The target is 6-carboxy-5,6,7,8-tetrahydropterin synthase from Bacillota.

Target sequence: MFEIAVKTRFAAAHFLSGYKGPCASLHGHTWQVEVTFKGQNLDHSGMLLDFKEVKEKVRNIVDELDHVNLNDLTPFQKGGEDNPTAENLARYIYRRLKLEFSAHEPFVKITAVRVWESPDASASYLEE

Starting nanobody, numbered sequentially along the chain: EVQLVESGGGLVQAGGSLRLSCVASGITIEKRLMAWYRQPPGNERDWVATIVGDMIWYADSVKGRFTVSRDNAKNTLYLQMNSLEPEDTATYYCWDQRRRIWGQGTLVTVSS

In silico complex, binder last:
Amino acid sequence: MFEIAVKTRFAAAHFLSGYKGPCASLHGHTWQVEVTFKGQNLDHSGMLLDFKEVKEKVRNIVDELDHVNLNDLTPFQKGGEDNPTAENLARYIYRRLKLEFSAHEPFVKITAVRVWESPDASASYLEE
Amino acid sequence: EVQLVESGGGLVQAGGSLRLSCVASGITIEKRLMAWYRQPPGNERDWVATIVGDMIWYADSVKGRFTVSRDNAKNTLYLQMNSLEPEDTATYYCWDQRRRIWGQGTLVTVSS
């Protein structure tokens, strides 16, 4: 069993509806995202996945979040389903990337998305 | 070069239907977050609907009347508008979240 991971970052603002602390006001972070894949078999070049492809697809999803107010995106819009917490961001990014990598299943699977709201705190969404 | 080109607008009577198209070039829309917005005369652009993969969201004002769909082979996004009301009068725009680009818009006028 092999595992690979890639990391990227984006800048975005958010606020938490229904919260009574400083996070209820609009504020920004540099968010770090780590995406983890697993599989049994390497290709003829000895790779589980080409890092160039992985980085590109991950960057494409994260670019949709970059320099936005996360509360303005559909899953996080007022009256929408979720506050834009690190947990809900991780789940959203996981679900988006699962679509991008579906052609590689069942041989290679996305297993985790981890999101850091700050350098010392993260939330992960894991394969069920 | 990335372009979004809307079409299908026109004059229609209240209660009528129209189908708008957004043809994309320079990008593949299948797995992207794409949206329809509209701008009523003299007002700001309002969100109408969003599609990404099989997930679709609608503004409350159009839910049940408007349907978004996508033809991946034609790289085209559609907005089927039924039971049109005069308040639906606007220029309708296609939006790609990844590139942050708008189409040119297509005007829909709903007469009473």
């Amino acid at each position: 069993m092999f595992e690979i991971a890639v990391k990227t970052r984006f800048a975005a603002a958010h606020f938490l509806s229904g919260y009574k602390g400083p996070c209820a006001s609009l504020h920004g972070h540099t968010w770090q995202v780590e995406v983890t894949f697993k599989g049994q078999n390497l290709d003829h070049s000895g790779m589980l996945l080409d890092f160039k492809e992985v980085k590109e697809k991950v960057r494409n999803i994260v670019d949709e979040l970059d320099h936005v107010n996360l509360n303005d995106l559909t899953p996080f819009q007022k009256g929408g389903e979720d506050n834009p917490t690190a947990e809900n961001l991780a789940r959203y990014i996981y679900r988006r990337l699962k679509l991008e990598f579906s052609a590689h299943e069942p041989f290679v699977k996305i297993t985790a998305v981890r999101v850091w709201e700050s350098p010392d705190a993260s939330a992960s969404y894991l394969e069920e | 070069e990335v372009q979004l080109v809307e079409s299908g607008g026109g004059l229609v009577q209240a209660g009528g239907s129209l189908r708008l198209s957004c043809v994309a070039s320079g990008i593949t829309i299948e797995k992207r977050l794409m949206a329809w917005y509209r701008q009523p005369p003299g007002n700001e652009r309002d969100w109408v609907a969003t599609i990404v993969g099989d997930m679709i969201w609608y503004a409350d004002s159009v839910k049940g009347r408007f349907t978004v769909s996508r033809d991946n082979a034609k790289n085209t996004l559609y907005l089927q508008m039924n039971s049109l009301e005069p308040e639906d009068t606007a220029t309708y725009y296609c939006w790609d979240q990844r590139r942050r680009i708008w189409g040119q818009g297509t005007l829909v006028t709903v007469s009473s």

All structures and binding effects here are computed predictions, and it would take experiments to confirm them.

What happens when R32W puts a large aromatic side chain in the binder's CDR1 loop?

Result: The predicted effect is strongly negative, so the starting design remains the parent sequence, on which the next step builds. Arginine only grazes target R96, while tryptophan rests against target N60. New contacts appear elsewhere, but binder K31 leaves target L99 and binder R98 loses its salt bridge to target E64, which may outweigh them.

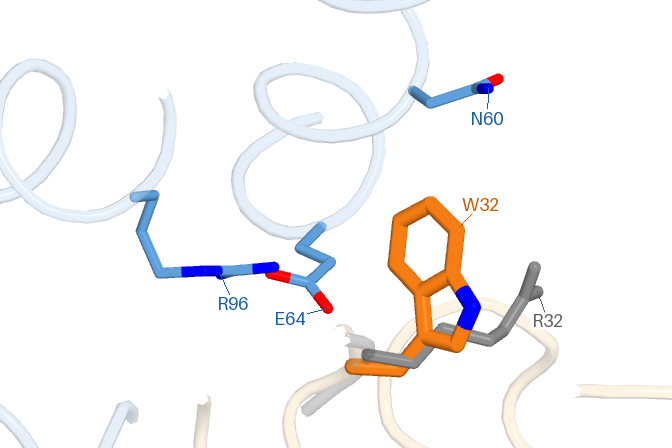
R32W near target N60, E64 and R96, with the old side chain in gray, the new one in orange and target residues in blue. Only one of the repeated predictions is pictured each time, with dashes for its possible hydrogen bonds; the discussion ignores those that don't recur across predictions.

How does V52I, which adds a carbon in CDR2, fare?

Result: This mutation has a strongly negative predicted effect and is dropped. Valine sits against target R96, whereas the isoleucine variant cannot be placed reliably. Space may be tight here.

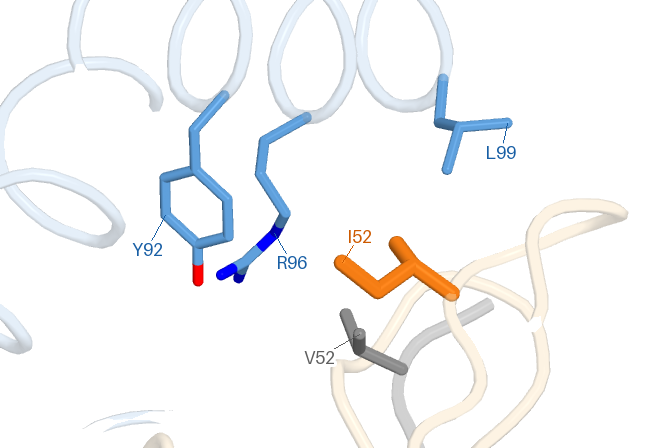
V52I beside target Y92, R96 and L99.

What does W57L, trading a CDR2 aromatic for leucine, do?

Result: The predicted effect is strongly negative, and W57 stays. Tryptophan lies against target T74, and with leucine the binding arrangement becomes uncertain. The broad ring probably offers a surface that leucine cannot.

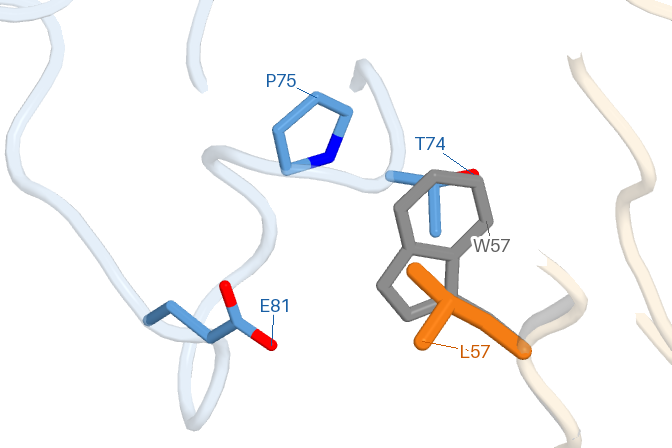
W57L overlaid on the parent's pose, with target T74, P75 and E81.

What comes of adding a methyl group to CDR2 with G53A?

Result: The predicted effect is positive, and A53 joins the parent sequence. Like glycine, alanine only brushes target L99. Elsewhere, binder L33 meets target L73, and binder R98 loses its salt bridge to target E100. These contacts do not clearly explain the gain, though alanine may steady the loop.

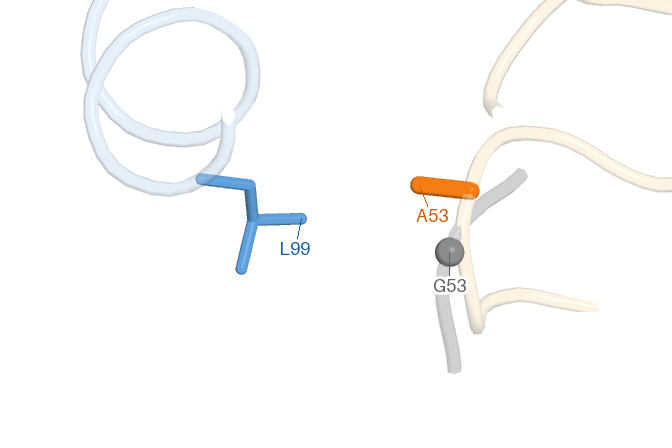
G53A next to target L99.

What if R98N removes a positive charge from CDR3?

Result: The step is negative in the prediction, so R98 stays. Asparagine keeps the hydrogen bond to the backbone of target N60 and avoids the like charge of target R96. However, it gives up arginine's packing against N60 and E64 and the salt bridge to E64, which apparently matter more.

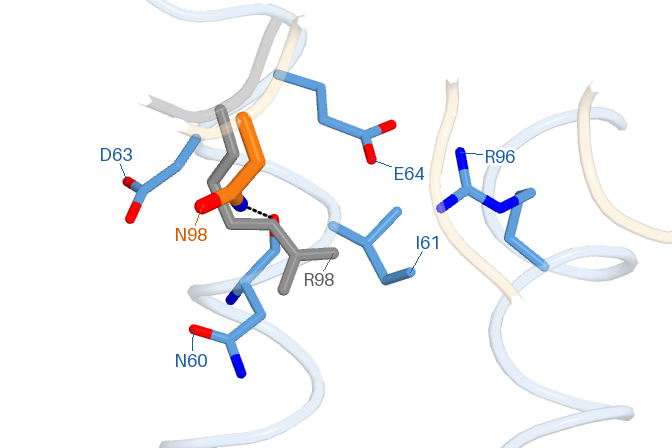
R98N among target N60, I61, D63, E64 and R96.

How does K31N, a shorter, neutral side chain in CDR1, affect things?

Result: Its predicted effect is positive, and N31 is carried forward. Both residues hydrogen-bond to target R96 through their own backbone. Asparagine trades lysine's bond to the backbone of target L99 for packing against that residue, and adds hydrogen bonds to target E100 and to R96's side chain and backbone. This richer network may explain the gain.

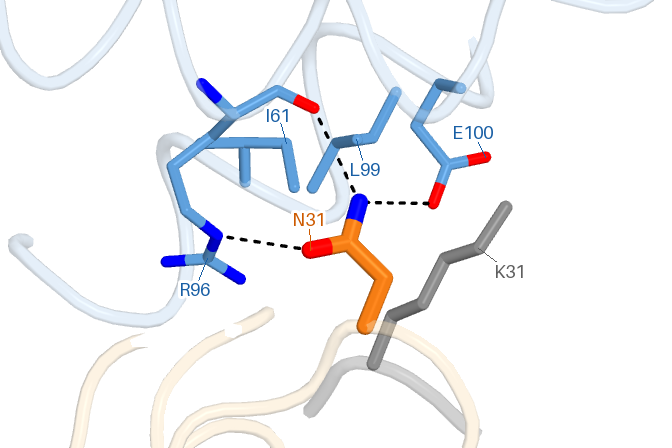
K31N with target I61, R96, L99 and E100.

What follows when R100Y places an aromatic ring in CDR3?

Result: A strongly negative effect is predicted, and the parent sequence stands. Arginine hydrogen-bonds to the target backbone at D63 and D66, while the tyrosine variant has no dependable placement. Arginine's branched tip is well suited to bridging backbone carbonyls, which tyrosine probably cannot match.

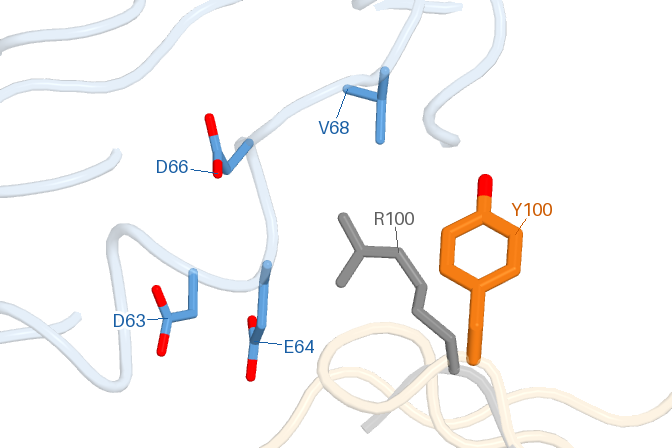
R100Y overlaid on the parent's pose, near target D63, E64, D66 and V68.

What about T50E, which brings an acid into the binder's framework?

Result: The predicted effect is strongly negative, so T50 remains. Glutamate keeps threonine's hydrogen bond and packing with target T74 and even adds a bond to its backbone. But binder L33 and Q97 both lose touch with target L73, suggesting that the longer, charged side chain disturbs the neighboring fit.

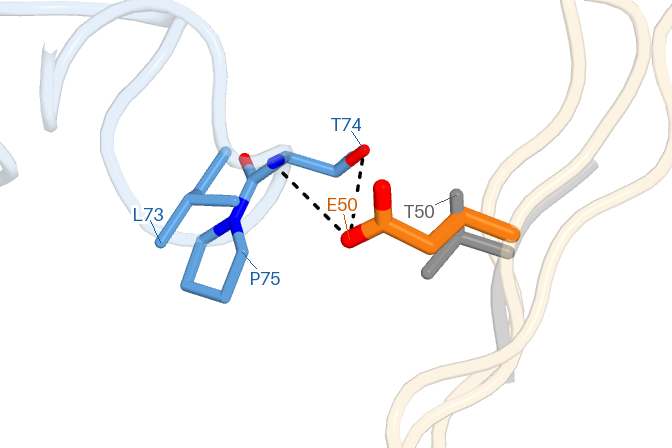
T50E beside target L73, T74 and P75.

How does a small polar residue in CDR3, R100S, compare?

Result: This step has a strongly negative predicted effect and is discarded. As with tyrosine, no reliable complex emerges. Serine is probably too short to replace arginine's bonds to the target backbone at D63 and D66.

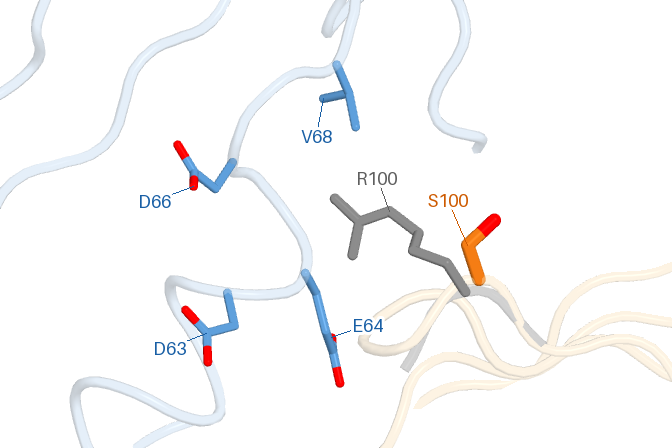
R100S overlaid on the parent's pose, near target D63, E64, D66 and V68.

What happens when L33F enlarges a hydrophobic side chain in CDR1?

Result: The predicted effect is positive, and F33 enters the parent sequence. Leucine touches target L73 and bonds through its backbone to target E64. Phenylalanine loses that bond but spreads across E64, L73 and P75. Binder N31 also loses its side-chain hydrogen bonds to target R96 and E100, so the wider packing seems worth a considerable polar cost.

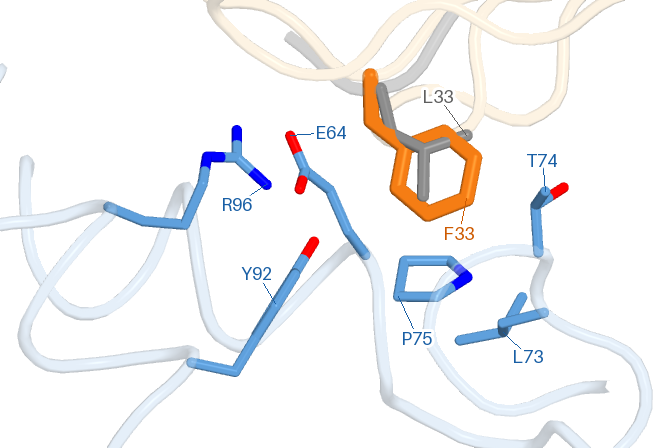
L33F among target E64, L73, T74, P75, Y92 and R96.

What does the shorter acid do in the framework, with T50D?

Result: The mutation is predicted to have a negative effect and is not kept. Aspartate hydrogen-bonds to and rests against target T74 just as threonine does, so the contacts leave the loss unexplained. Since glutamate also loses, partly burying a negative charge here may be costly.

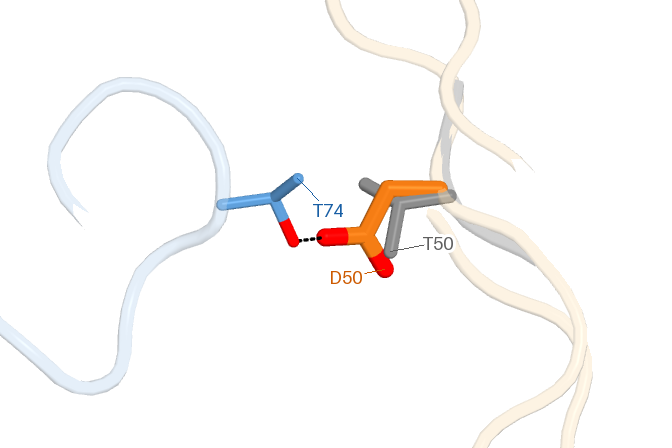
T50D next to target T74.

How does R98N behave now that the binder carries N31 and F33?

Result: The predicted effect is again negative, and arginine is retained. The bond to the backbone of target N60 survives, but the packing against N60 and E64 and the E64 salt bridge disappear as before.

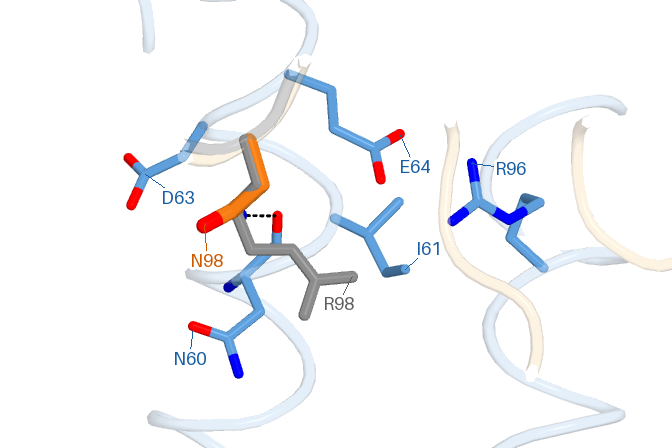
R98N with target N60, I61, D63, E64 and R96.

What if V52E introduces a negative charge into CDR2?

Result: The prediction is strongly negative, leaving V52 in place. Valine now nestles against target Y92 and R96. Glutamate could in principle pair with R96, but the variant finds no convincing arrangement. Together with V52I, this suggests a need for a compact, nonpolar residue.

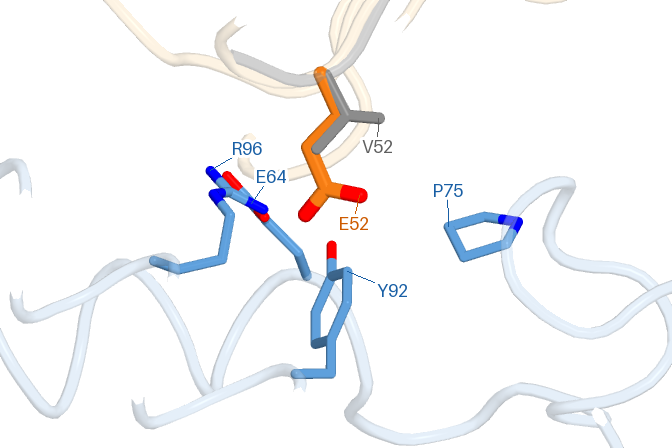
V52E overlaid on the parent's pose, with target E64, P75, Y92 and R96.

How does Q97K, a positive charge in CDR3 near target E64, play out?

Result: Its predicted effect is strongly negative, and it is set aside. Lysine still touches E64, but loses glutamine's hydrogen bond to that residue's backbone and forms no salt bridge. Binder F33 and R98 stop packing against E64, R98 loses its bond to target N60, and binder K63 approaches the like-charged target K78. The disturbance appears to spread well beyond the mutation.

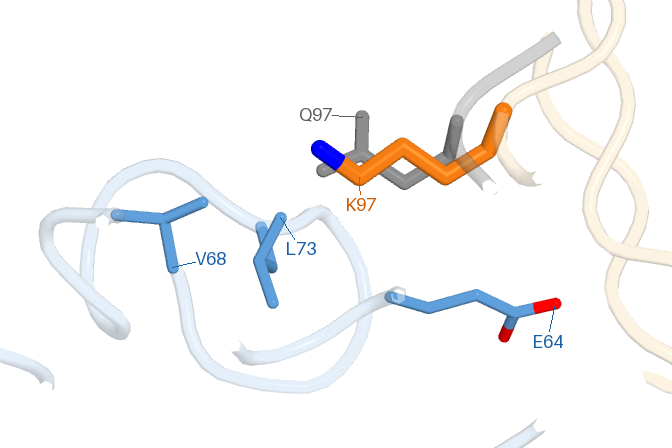
Q97K beside target E64, V68 and L73.

And what does an aromatic at the same position, Q97Y, do?

Result: The predicted effect is strongly negative, so Q97 stays. Tyrosine preserves glutamine's contacts with target E64 and reaches target L73, while binder N31 regains its hydrogen bonds to target R96 and E100. Yet binder F33 comes away from E64, and binder R98 from target N60. Both replacements for Q97 unsettle F33 and R98, which may be their shared problem.

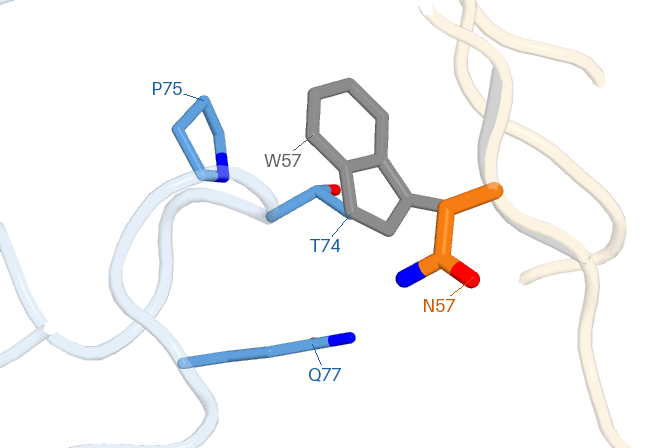
W57N overlaid on the parent's pose, with target T74, P75 and Q77.

Just before that Q97Y step, on the same parent sequence, what does W57N do by putting a small amide in CDR2?

Result: A strongly negative effect is predicted, and W57 is kept. Tryptophan covers target T74 and P75, whereas the asparagine variant cannot be positioned with confidence. As with leucine, losing the broad ring is the likely cause.

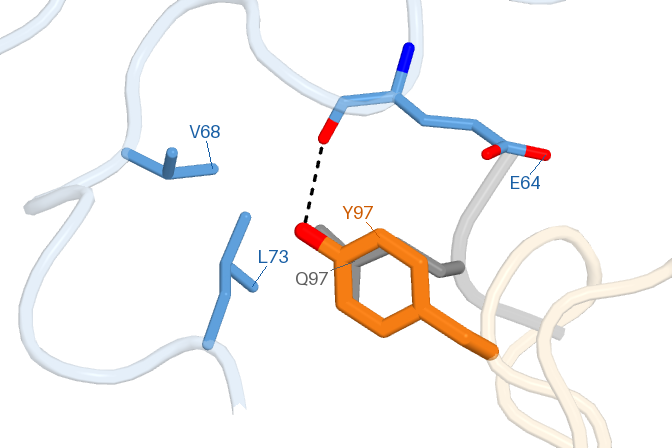
Q97Y beside target E64, V68 and L73.

The best design carries K31N/L33F/G53A. Its predicted effect relative to the start is strongly positive, and its interface is modelled with confidence.

Final sequence: EVQLVESGGGLVQAGGSLRLSCVASGITIENRFMAWYRQPPGNERDWVATIVADMIWYADSVKGRFTVSRDNAKNTLYLQMNSLEPEDTATYYCWDQRRRIWGQGTLVTVSS

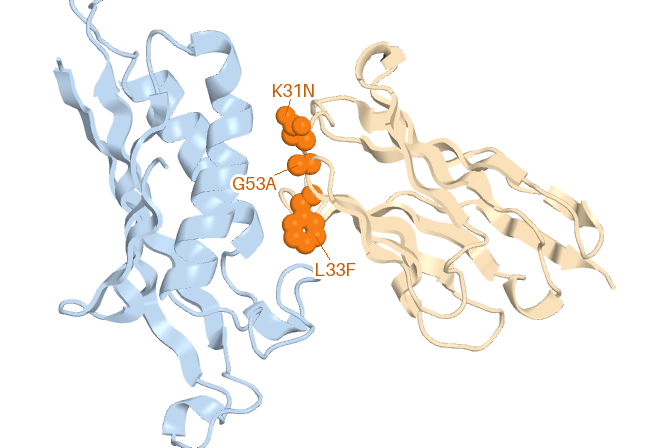
The final complex, with the target in pale blue, the binder in pale orange and the side chains of K31N/L33F/G53A as orange spheres.

Against this target, the predictions favor broad aromatic side chains over the loop from L73 to P75, supplied by binder F33 and W57 alongside W47, with neutral T50 hydrogen-bonding to target T74. Along the target helix bearing Y92, R96 and L99, they favor compact binder residues: asparagine at 31, valine at 52 and alanine at 53.

The target stretch from N60 to D66 calls for polar partners in CDR3. Binder Q97, R98 and R100 all hydrogen-bond to its backbone, and R98 adds a salt bridge to target E64. The changes to avoid in the binder are acids at 50 or 52, extra bulk at 32 or 52, smaller residues at 57, and the tested replacements at 97, 98 and 100, even when one adds contacts of its own.